The starting design was an antibody Fv, modelled against the helices and connecting loops of a helix-turn-helix protein from Weeksellaceae.

Target: MKLLGDILRQYRIEKGISQKDLATQIEVDYSFLCKVEKNEKKISLDKLEKIAAFMEVNYDDLKICFYSEKILNIFSKESSSFTQKTLNKLMESYNV

Starting design: VH: QVQLVQSGAEVKKPGSSVKVSCKASGGSFTFSSISWVRQAPGQGLEWMGSIAPFLGIINYAQKFQGRVTITADESTSTAYMELSSLRSEDTAVYYCARGGGKDSDHWGQGTLVTVSS VL: DIQMTQSPSSVSASVGDRVTITCRASQGVGLSLNWYQQKPGKAPKLLIYAASNLQSGVPSRFSGSGSGTDFTLTISSLQPEDFATYYCQQTYSGSTFGQGTKVEIK

Modelled complex:
């Protein structure tokens, strides 16, 4: 599973953007962004949209990654089979 | 140097399918996002969908949902767009484009698809 | 899908004129808004990304502004090479292009 901090770091590097420039663009401390990319701090959805726009990455795609990580962390102590069974039941609510 | 080279022009009959390829060279294919955009003669740009191989996410415009399939082959750095149930109004130039950054807005040369009976 | 409405659909202007093109989204798109220039027979060229950031190699007479639902592309002093069609594009949710604005030089 790709963590959001790693995803953001890899896109930033691919786009040739320094941590300092990105932190300036989205109006956060340089040290905070560094911790976000290390998965030590969580970024808000407001700041995530600004990152998406500046890096030219689709915001909904990054938001999917944001929530997927949160959901999987809820199941961090559960088996893969229990997690899958539970997620399948949830998907039934969305008629899928 | 990032370069996107598309497959050649095609002439198709109504009801058939077309599959256009887009081979990327230079840069990282895995960390790219490849979009498909078409333009009918004398008309504006129309976004069809995109694939982000790194995220494993595919997006389709609602208009093309069910008719378009976008895929990628990382081993050949090639993205594909297949449009089924072709109609005459699908006659257009089909572009692939890699999402830009400061120095990385790249478009393929375009592929003319002509649908005629 | 998010609808993008450009205005005007065309403009006729003289060299040196200030030209303003607007783009309105049917729902908020934050800063996820690009501007493209397209000349006949050519692929589009990115001018502005993230609403206001000038793409490398684009002349400084081009500028973008706005956030949310209302966006503007401005050409401060129109040049002969700016004769083209201009498109906005949202990249917030999937993507959508505006219908285009043709700039013609008198």
């Amino acid at each position: 599973m790709k963590l959001l901090g790693d995803i953001l770091r890899q896109y930033r590097i691919e786009k040739g953007i320094s941590q300092k420039d990105l932190a300036t663009q989205i109006e956060v401390d340089y040290s905070f962004l560094c911790k976000v990319e290390k998965n030590e701090k969580k970024i808000s959805l407001d700041k995530l949209e600004k990152i998406a726009a500046f890096m030219e990455v689709n915001y909904d795609d990054l938001k999917i990654c944001f929530y997927s990580e949160k959901i999987l962390n809820i199941f961090s102590k559960e088996s893969s089979s229990f997690t899958q069974k539970t997620l399948n039941k949830l998907m039934e609510s969305y008629n899928v | 140097q990032v370069q996107l080279v598309q497959s050649g022009a095609e002439v198709k009959k109504p009801g058939s399918s077309v599959k256009v390829s887009c081979k990327a060279s230079g840069g990282s294919f895995t960390f790219s996002s490849i979009s498909w955009v078409r333009q009918a003669p004398g008309q504006g740009l129309e976004w069809m969908g995109s694939i982000a191989p790194f995220l494993g996410i595919i997006n389709y415009a609602q208009k093309f949902q069910g008719r378009v399939t976008i895929t990628a082959d990382e081993s050949t750095s090639t993205a594909y767009m297949e449009l089924s149930s072709l109609r005459s109004e699908d006659t257009a130039v089909y572009y692939c484009a890699r999402g830009g950054g400061k120095d990385s807005d790249h478009w393929g040369q375009g592929t003319l698809v002509t649908v005629s009976s | 899908d998010i609808q993008m409405t450009q205005s005007p659909s065309s403009v006729s202007a003289s060299v040196g004129d200030r030209v303003t093109i607007t783009c309105r989204a049917s729902q908020g798109v934050g800063l996820s808004l690009n501007w493209y220039q397209q000349k006949p027979g050519k692929a589009p060229k990115l001018l502005i990304y993230a609403a206001s950031n000038l793409q490398s190699g684009v002349p400084s007479r081009f500028s973008g502004s706005g956030s949310g639902t209302d966006f503007t592309l401005t050409i401060s002093s129109l040049q002969p090479e700016d004769f083209a069609t201009y498109y906005c594009q949202q990249t917030y949710s999937g993507s959508t292009f505006g219908q285009g604005t043709k700039v013609e030089i008198k």

Binder residues carry H: or L: for the heavy or light chain, target residues have no prefix, and numbering runs sequentially along each chain. All structures and outcomes here are model predictions, untested by experiment.

In CDR-H2, H:F54, H:L55 and H:I57 covered a patch that included I7, Y11, I64 and C65. CDR-H3 made backbone hydrogen bonds to K15 and E56. The light chain lay against A53 and F54, with CDR-L1 bonded to E49 and CDR-L3 to N58 and D60. Each candidate was built on, and compared with, the best design so far, called the template.

## Candidate 1

H:F31Y/L:L31N scored level with the template. In CDR-H1, tyrosine kept the phenylalanine's contacts with Q10 and E14 and added a hydrogen bond to Q10. L:31 bonded to E49 through its backbone, which asparagine did as readily as leucine.

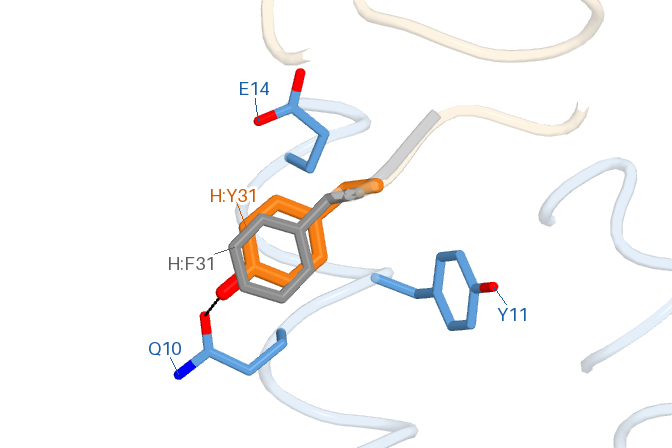
H:F31Y beside Q10, Y11 and E14, with the old side chain gray, the new one orange and target residues blue. Each close-up shows one of several predicted models, with close polar atoms joined by dashes; some don't hold up in repeat predictions, and the text doesn't count them.

## Candidate 2

H:G100R/L:S93E was predicted to bind far more weakly. L:S93 had hydrogen-bonded to D60, and glutamate put a second negative charge beside that aspartate. The arginine in CDR-H3 only grazed E56. The pose shifted, and CDR-L1 lost its bonds to E49. Repulsion was a plausible cause, although neither substitution was tried alone.

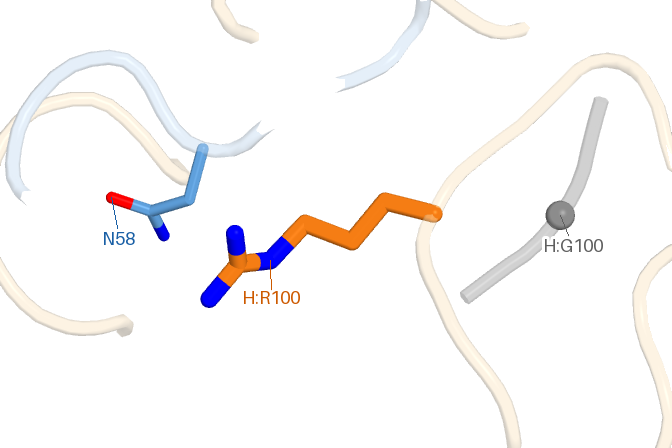
H:G100R near N58, with the old binder laid onto the new pose.

## Candidate 3

H:I57M left predicted binding about the same. Methionine, also nonpolar, took over the contacts with D61 and I64, while neighbouring H:L55 lost touch with C65.

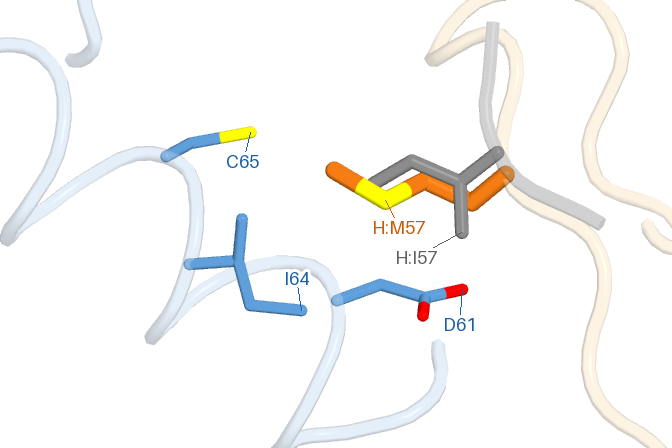
H:I57M with D61, I64 and C65.

## Candidate 4

L:V29I had a neutral predicted effect. Both valine and isoleucine at this CDR-L1 position were almost out of reach of E49, so the extra carbon probably had little to act on.

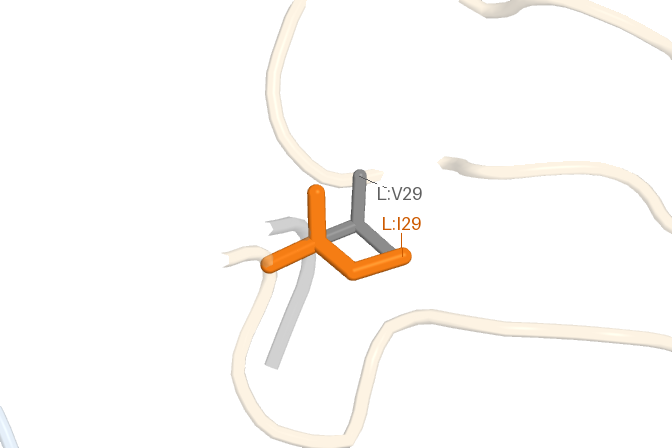
L:V29I, with no target residue close enough to be drawn.

## Candidate 5

H:L55F/L:Y49H was a poorer predicted binder. Phenylalanine retained the leucine's contacts with I7, Y11 and C65 but lost D61. At framework position L:49, histidine still lay against F54 and E56 and added a hydrogen bond to the F54 backbone. A rigid ring may have fitted the leucine's site less well, or histidine may have offered less nonpolar surface than tyrosine.

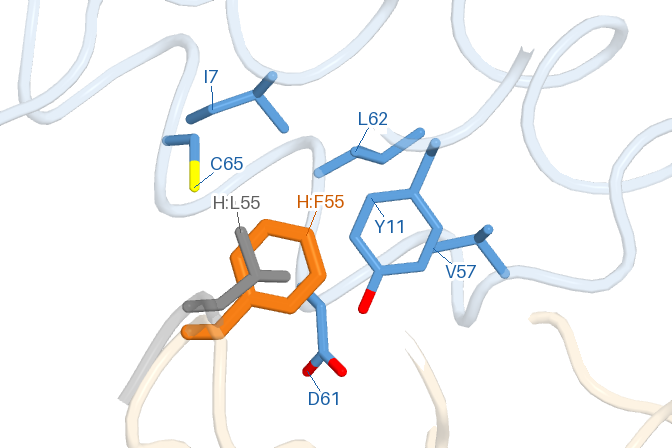
H:L55F among I7, Y11, D61 and C65.

## Candidate 6

L:Y92K scored on a par with the template. Lysine preserved the contact with Y59 and the backbone pairing with D60, and formed a salt bridge to D60. However, the tyrosine's contact with E49 disappeared, as did the CDR-L1 bonds to that residue. Gain and loss may have cancelled.

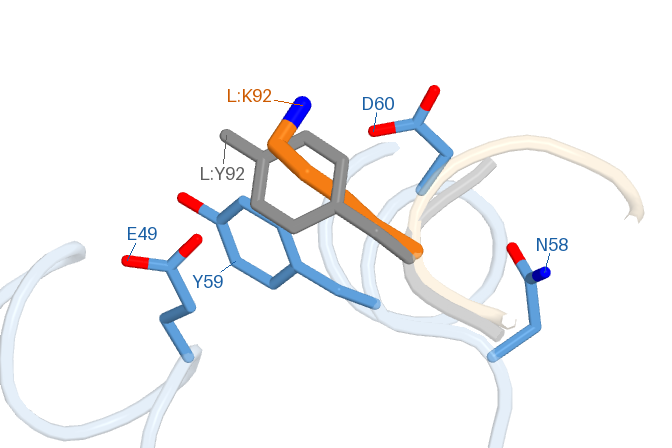
L:Y92K with E49, N58, Y59 and D60.

## Candidate 7

H:G99P was predicted to improve binding and became the new template. Glycine had made a backbone hydrogen bond to K15; proline gave this up and rested against E56. Filling space where there had been no side chain may have helped, as may restraining a flexible run of three glycines in CDR-H3.

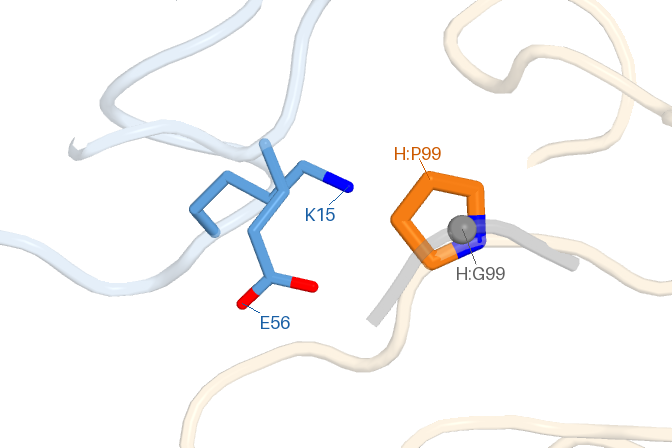
H:G99P near K15 and E56.

## Candidate 8

L:S32P scored far below the template. Serine had bonded to E49 through both backbone and side chain, whereas proline, which cannot donate a hydrogen bond, merely touched E49 and A53. CDR-L3 also lost the backbone bonds from L:T91 to N58 and from L:Y92 to D60, despite new contacts from L:L31 to K50 and L:G94 to D60. Since candidate 6 had tolerated losing the E49 bonds, this wider disturbance may have mattered more.

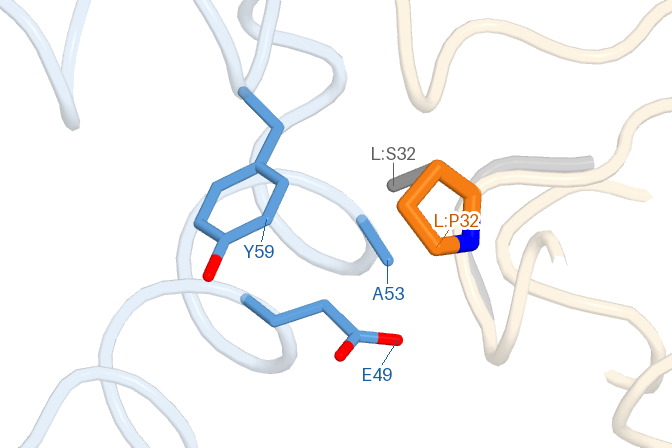
L:S32P with E49, A53 and Y59.

## Candidate 9

For H:F54P/L:S32K, the predicted effect was strongly negative. H:F54 had covered K2, I7, Q10 and Y11, with a backbone bond to K2, and L:S32 had bonded to E49. The variant could not be placed reliably on the target, so its contacts offered no explanation. Proline might have distorted CDR-H2, or lysine might have been too long for the serine's site.

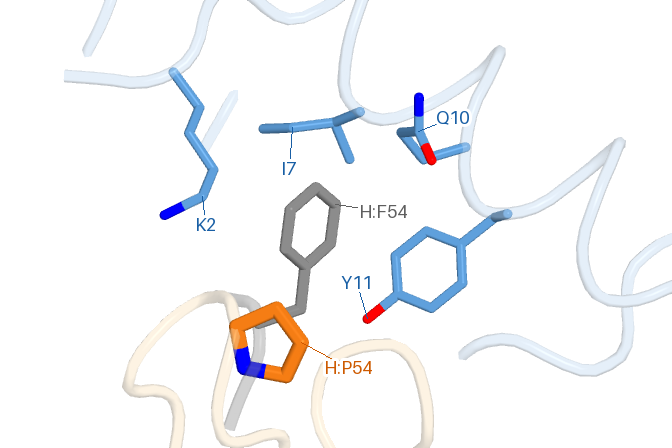
H:F54P with K2, I7, Q10 and Y11, the variant laid onto the earlier design's pose.

## Candidate 10

L:S93G made no appreciable difference to predicted binding. Glycine gave up the hydrogen bond to D60 and only brushed N58 and D60, while H:P99 lost contact with E56. Neither interaction seemed essential.

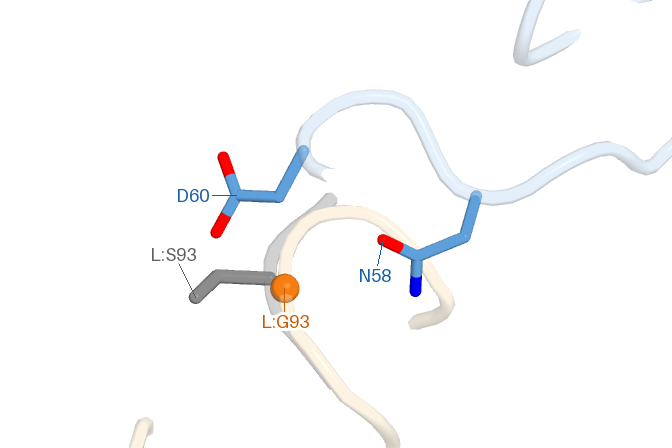
L:S93G near N58 and D60.

## Candidate 11

L:Y49P/L:Y92N was predicted to impair binding. Proline lost the tyrosine's contact with F54 and scarcely reached E56. L:N92 stayed against Y59, hydrogen-bonded to E49 and paired with the backbone of both Y59 and D60. Elsewhere, H:F31 and H:G101 gained contacts, but the H:R98 salt bridge to E14 was lost, along with the contacts from H:P99 to E56 and L:A50 to A53. With L:92 still well engaged, removing the L:49 ring was the likelier cause.

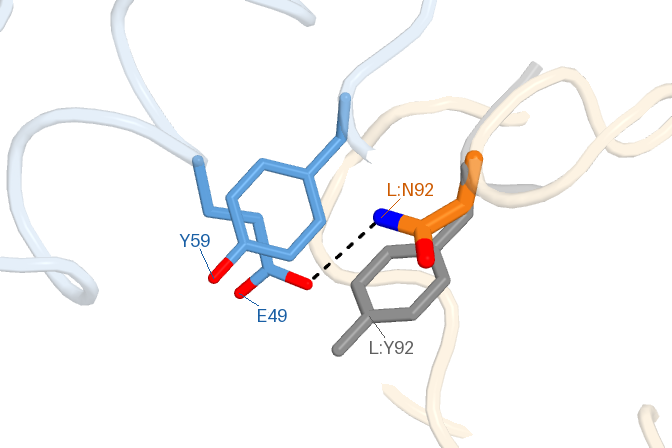
L:Y92N with E49 and Y59.

## Candidate 12

H:F31Y/L:T91Y was a better predicted binder and replaced the template. Threonine had made only backbone bonds, to N58 and Y59. L:Y91 kept the first, laid its ring against A53 and E56, and hydrogen-bonded to the A53 backbone. Its neighbour L:Y92 gained a bond to E49. H:Y31 touched Q10 but no longer E14. These contacts, and the neutral result of candidate 1, pointed toward L:T91Y, though no candidate isolated it.

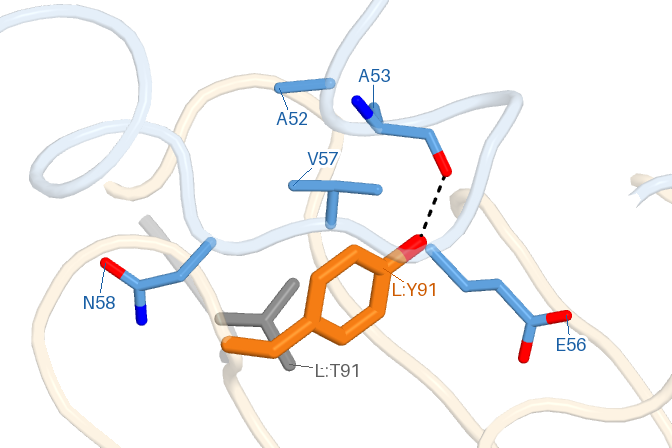
L:T91Y with A52, A53, E56, V57 and N58.

## Candidate 13

H:G100K neither raised nor lowered predicted binding noticeably. Glycine had hardly reached K15 and E56; the lysine bonded to both through its backbone, without forming a salt bridge. Possibly offsetting this, L:Y49 lost contact with the same two residues, and L:N53 with F54.

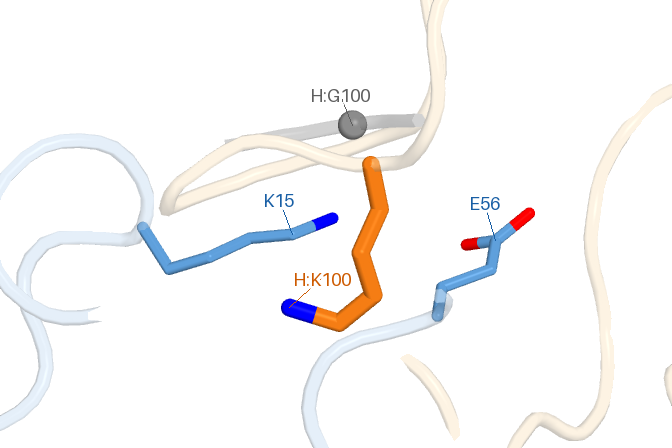
H:G100K with K15 and E56.

## Candidate 14

H:Y31L/H:P99Q scored about even with the template. Leucine exchanged the Q10 contact for Y11 and E14, and glutamine lay against E56 as proline had. Backbone bonds appeared from H:F54 to K2 and from H:K102 to E14, while H:L55 left C65. The result suggested that having a side chain at H:99 mattered more than proline's particular rigidity.

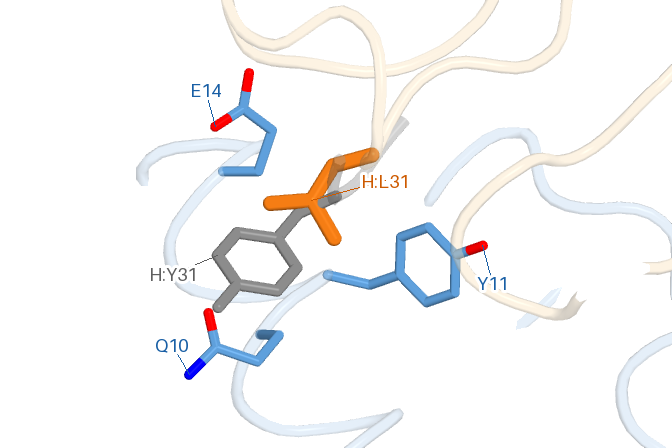
H:Y31L with Q10, Y11 and E14.

## Candidate 15

The predicted effect of H:S28N/H:G100P was neutral. Asparagine kept the serine's backbone bond to E14 in CDR-H1. H:P100 made a backbone bond to K15 and touched E56, and L:Y91 gained a bond to E56. However, H:P99 lost E56, and L:Y49 lost both K15 and E56, so contacts were largely redistributed.

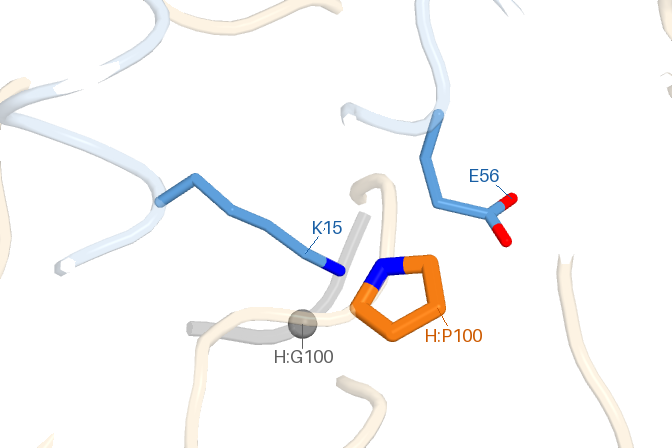
H:G100P with K15 and E56.

## Candidate 16

H:F54S was predicted to bind about as tightly as the template. Serine gave up the ring's contacts with K2, I7 and Q10 and hydrogen-bonded to Y11. H:Y31 gained contacts with K2 and Y11, including a hydrogen bond to K2, while H:S28 lost its bond to E14. The tyrosine may have compensated for the missing ring.

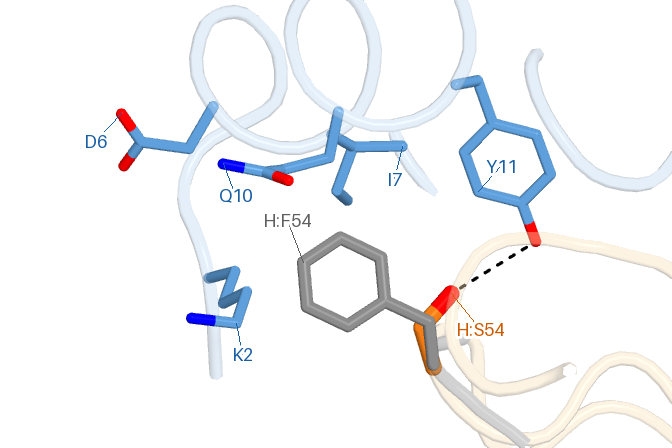
H:F54S with K2, D6, I7, Q10 and Y11.

## Candidate 17

L:N53L/L:S93K left predicted binding essentially unchanged. In CDR-L2, leucine lay against F54 just as asparagine had. Lysine replaced the serine's hydrogen bond to D60 with simple contact, and the opposite charges produced no salt bridge.

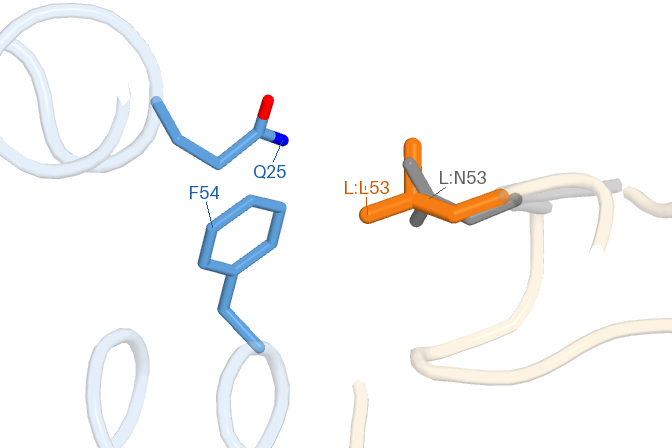
L:N53L with Q25 and F54.

## What the target wants

The best design was candidate 12, carrying H:F31Y/H:G99P/L:T91Y. It had a confidently modelled interface and was predicted to bind far more tightly than the starting design.

Final design: VH: QVQLVQSGAEVKKPGSSVKVSCKASGGSFTYSSISWVRQAPGQGLEWMGSIAPFLGIINYAQKFQGRVTITADESTSTAYMELSSLRSEDTAVYYCARPGGKDSDHWGQGTLVTVSS VL: DIQMTQSPSSVSASVGDRVTITCRASQGVGLSLNWYQQKPGKAPKLLIYAASNLQSGVPSRFSGSGSGTDFTLTISSLQPEDFATYYCQQYYSGSTFGQGTKVEIK

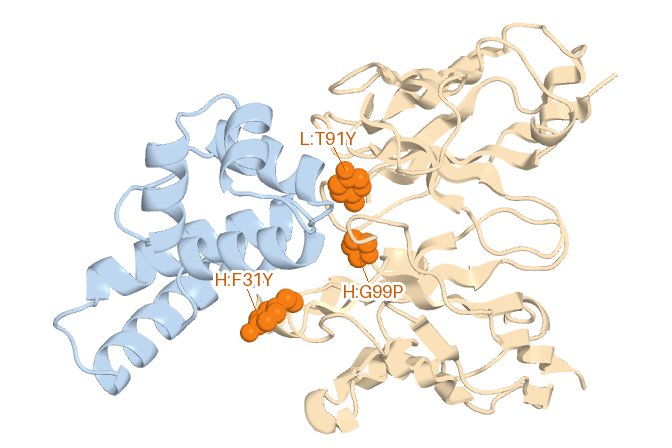
The whole final complex, with the target pale blue, the binder pale orange and side chains that differ from the start as orange spheres.

The predictions favored filling the space around A53 and E56. Proline at H:99 was the only isolated improvement, and glutamine appeared acceptable there. Tyrosine at L:91 probably helped by combining a broad ring with a hydrogen bond to the target's backbone. Nearby, tyrosine at L:49 covered F54, and both candidates that replaced it scored lower, each with a second substitution.

The modelled interface also rested on nonpolar side chains at H:55 and H:57 over I7, Y11, I64 and C65, with leucine the safer choice at H:55. Polar support came from H:R98 at E14, H:N59 at D61 and the CDR-L3 backbone along N58 to D60. Several side chains were tolerated at H:31, H:100, L:92 and L:93, and H:54 accepted serine once H:Y31 was present.

The predictions argued most directly against proline at L:32, where serine remained preferable. On the weaker evidence of paired substitutions, they also disfavored an acidic L:93 beside D60 and proline at L:49, and they strongly disfavored combining proline at H:54 with lysine at L:32.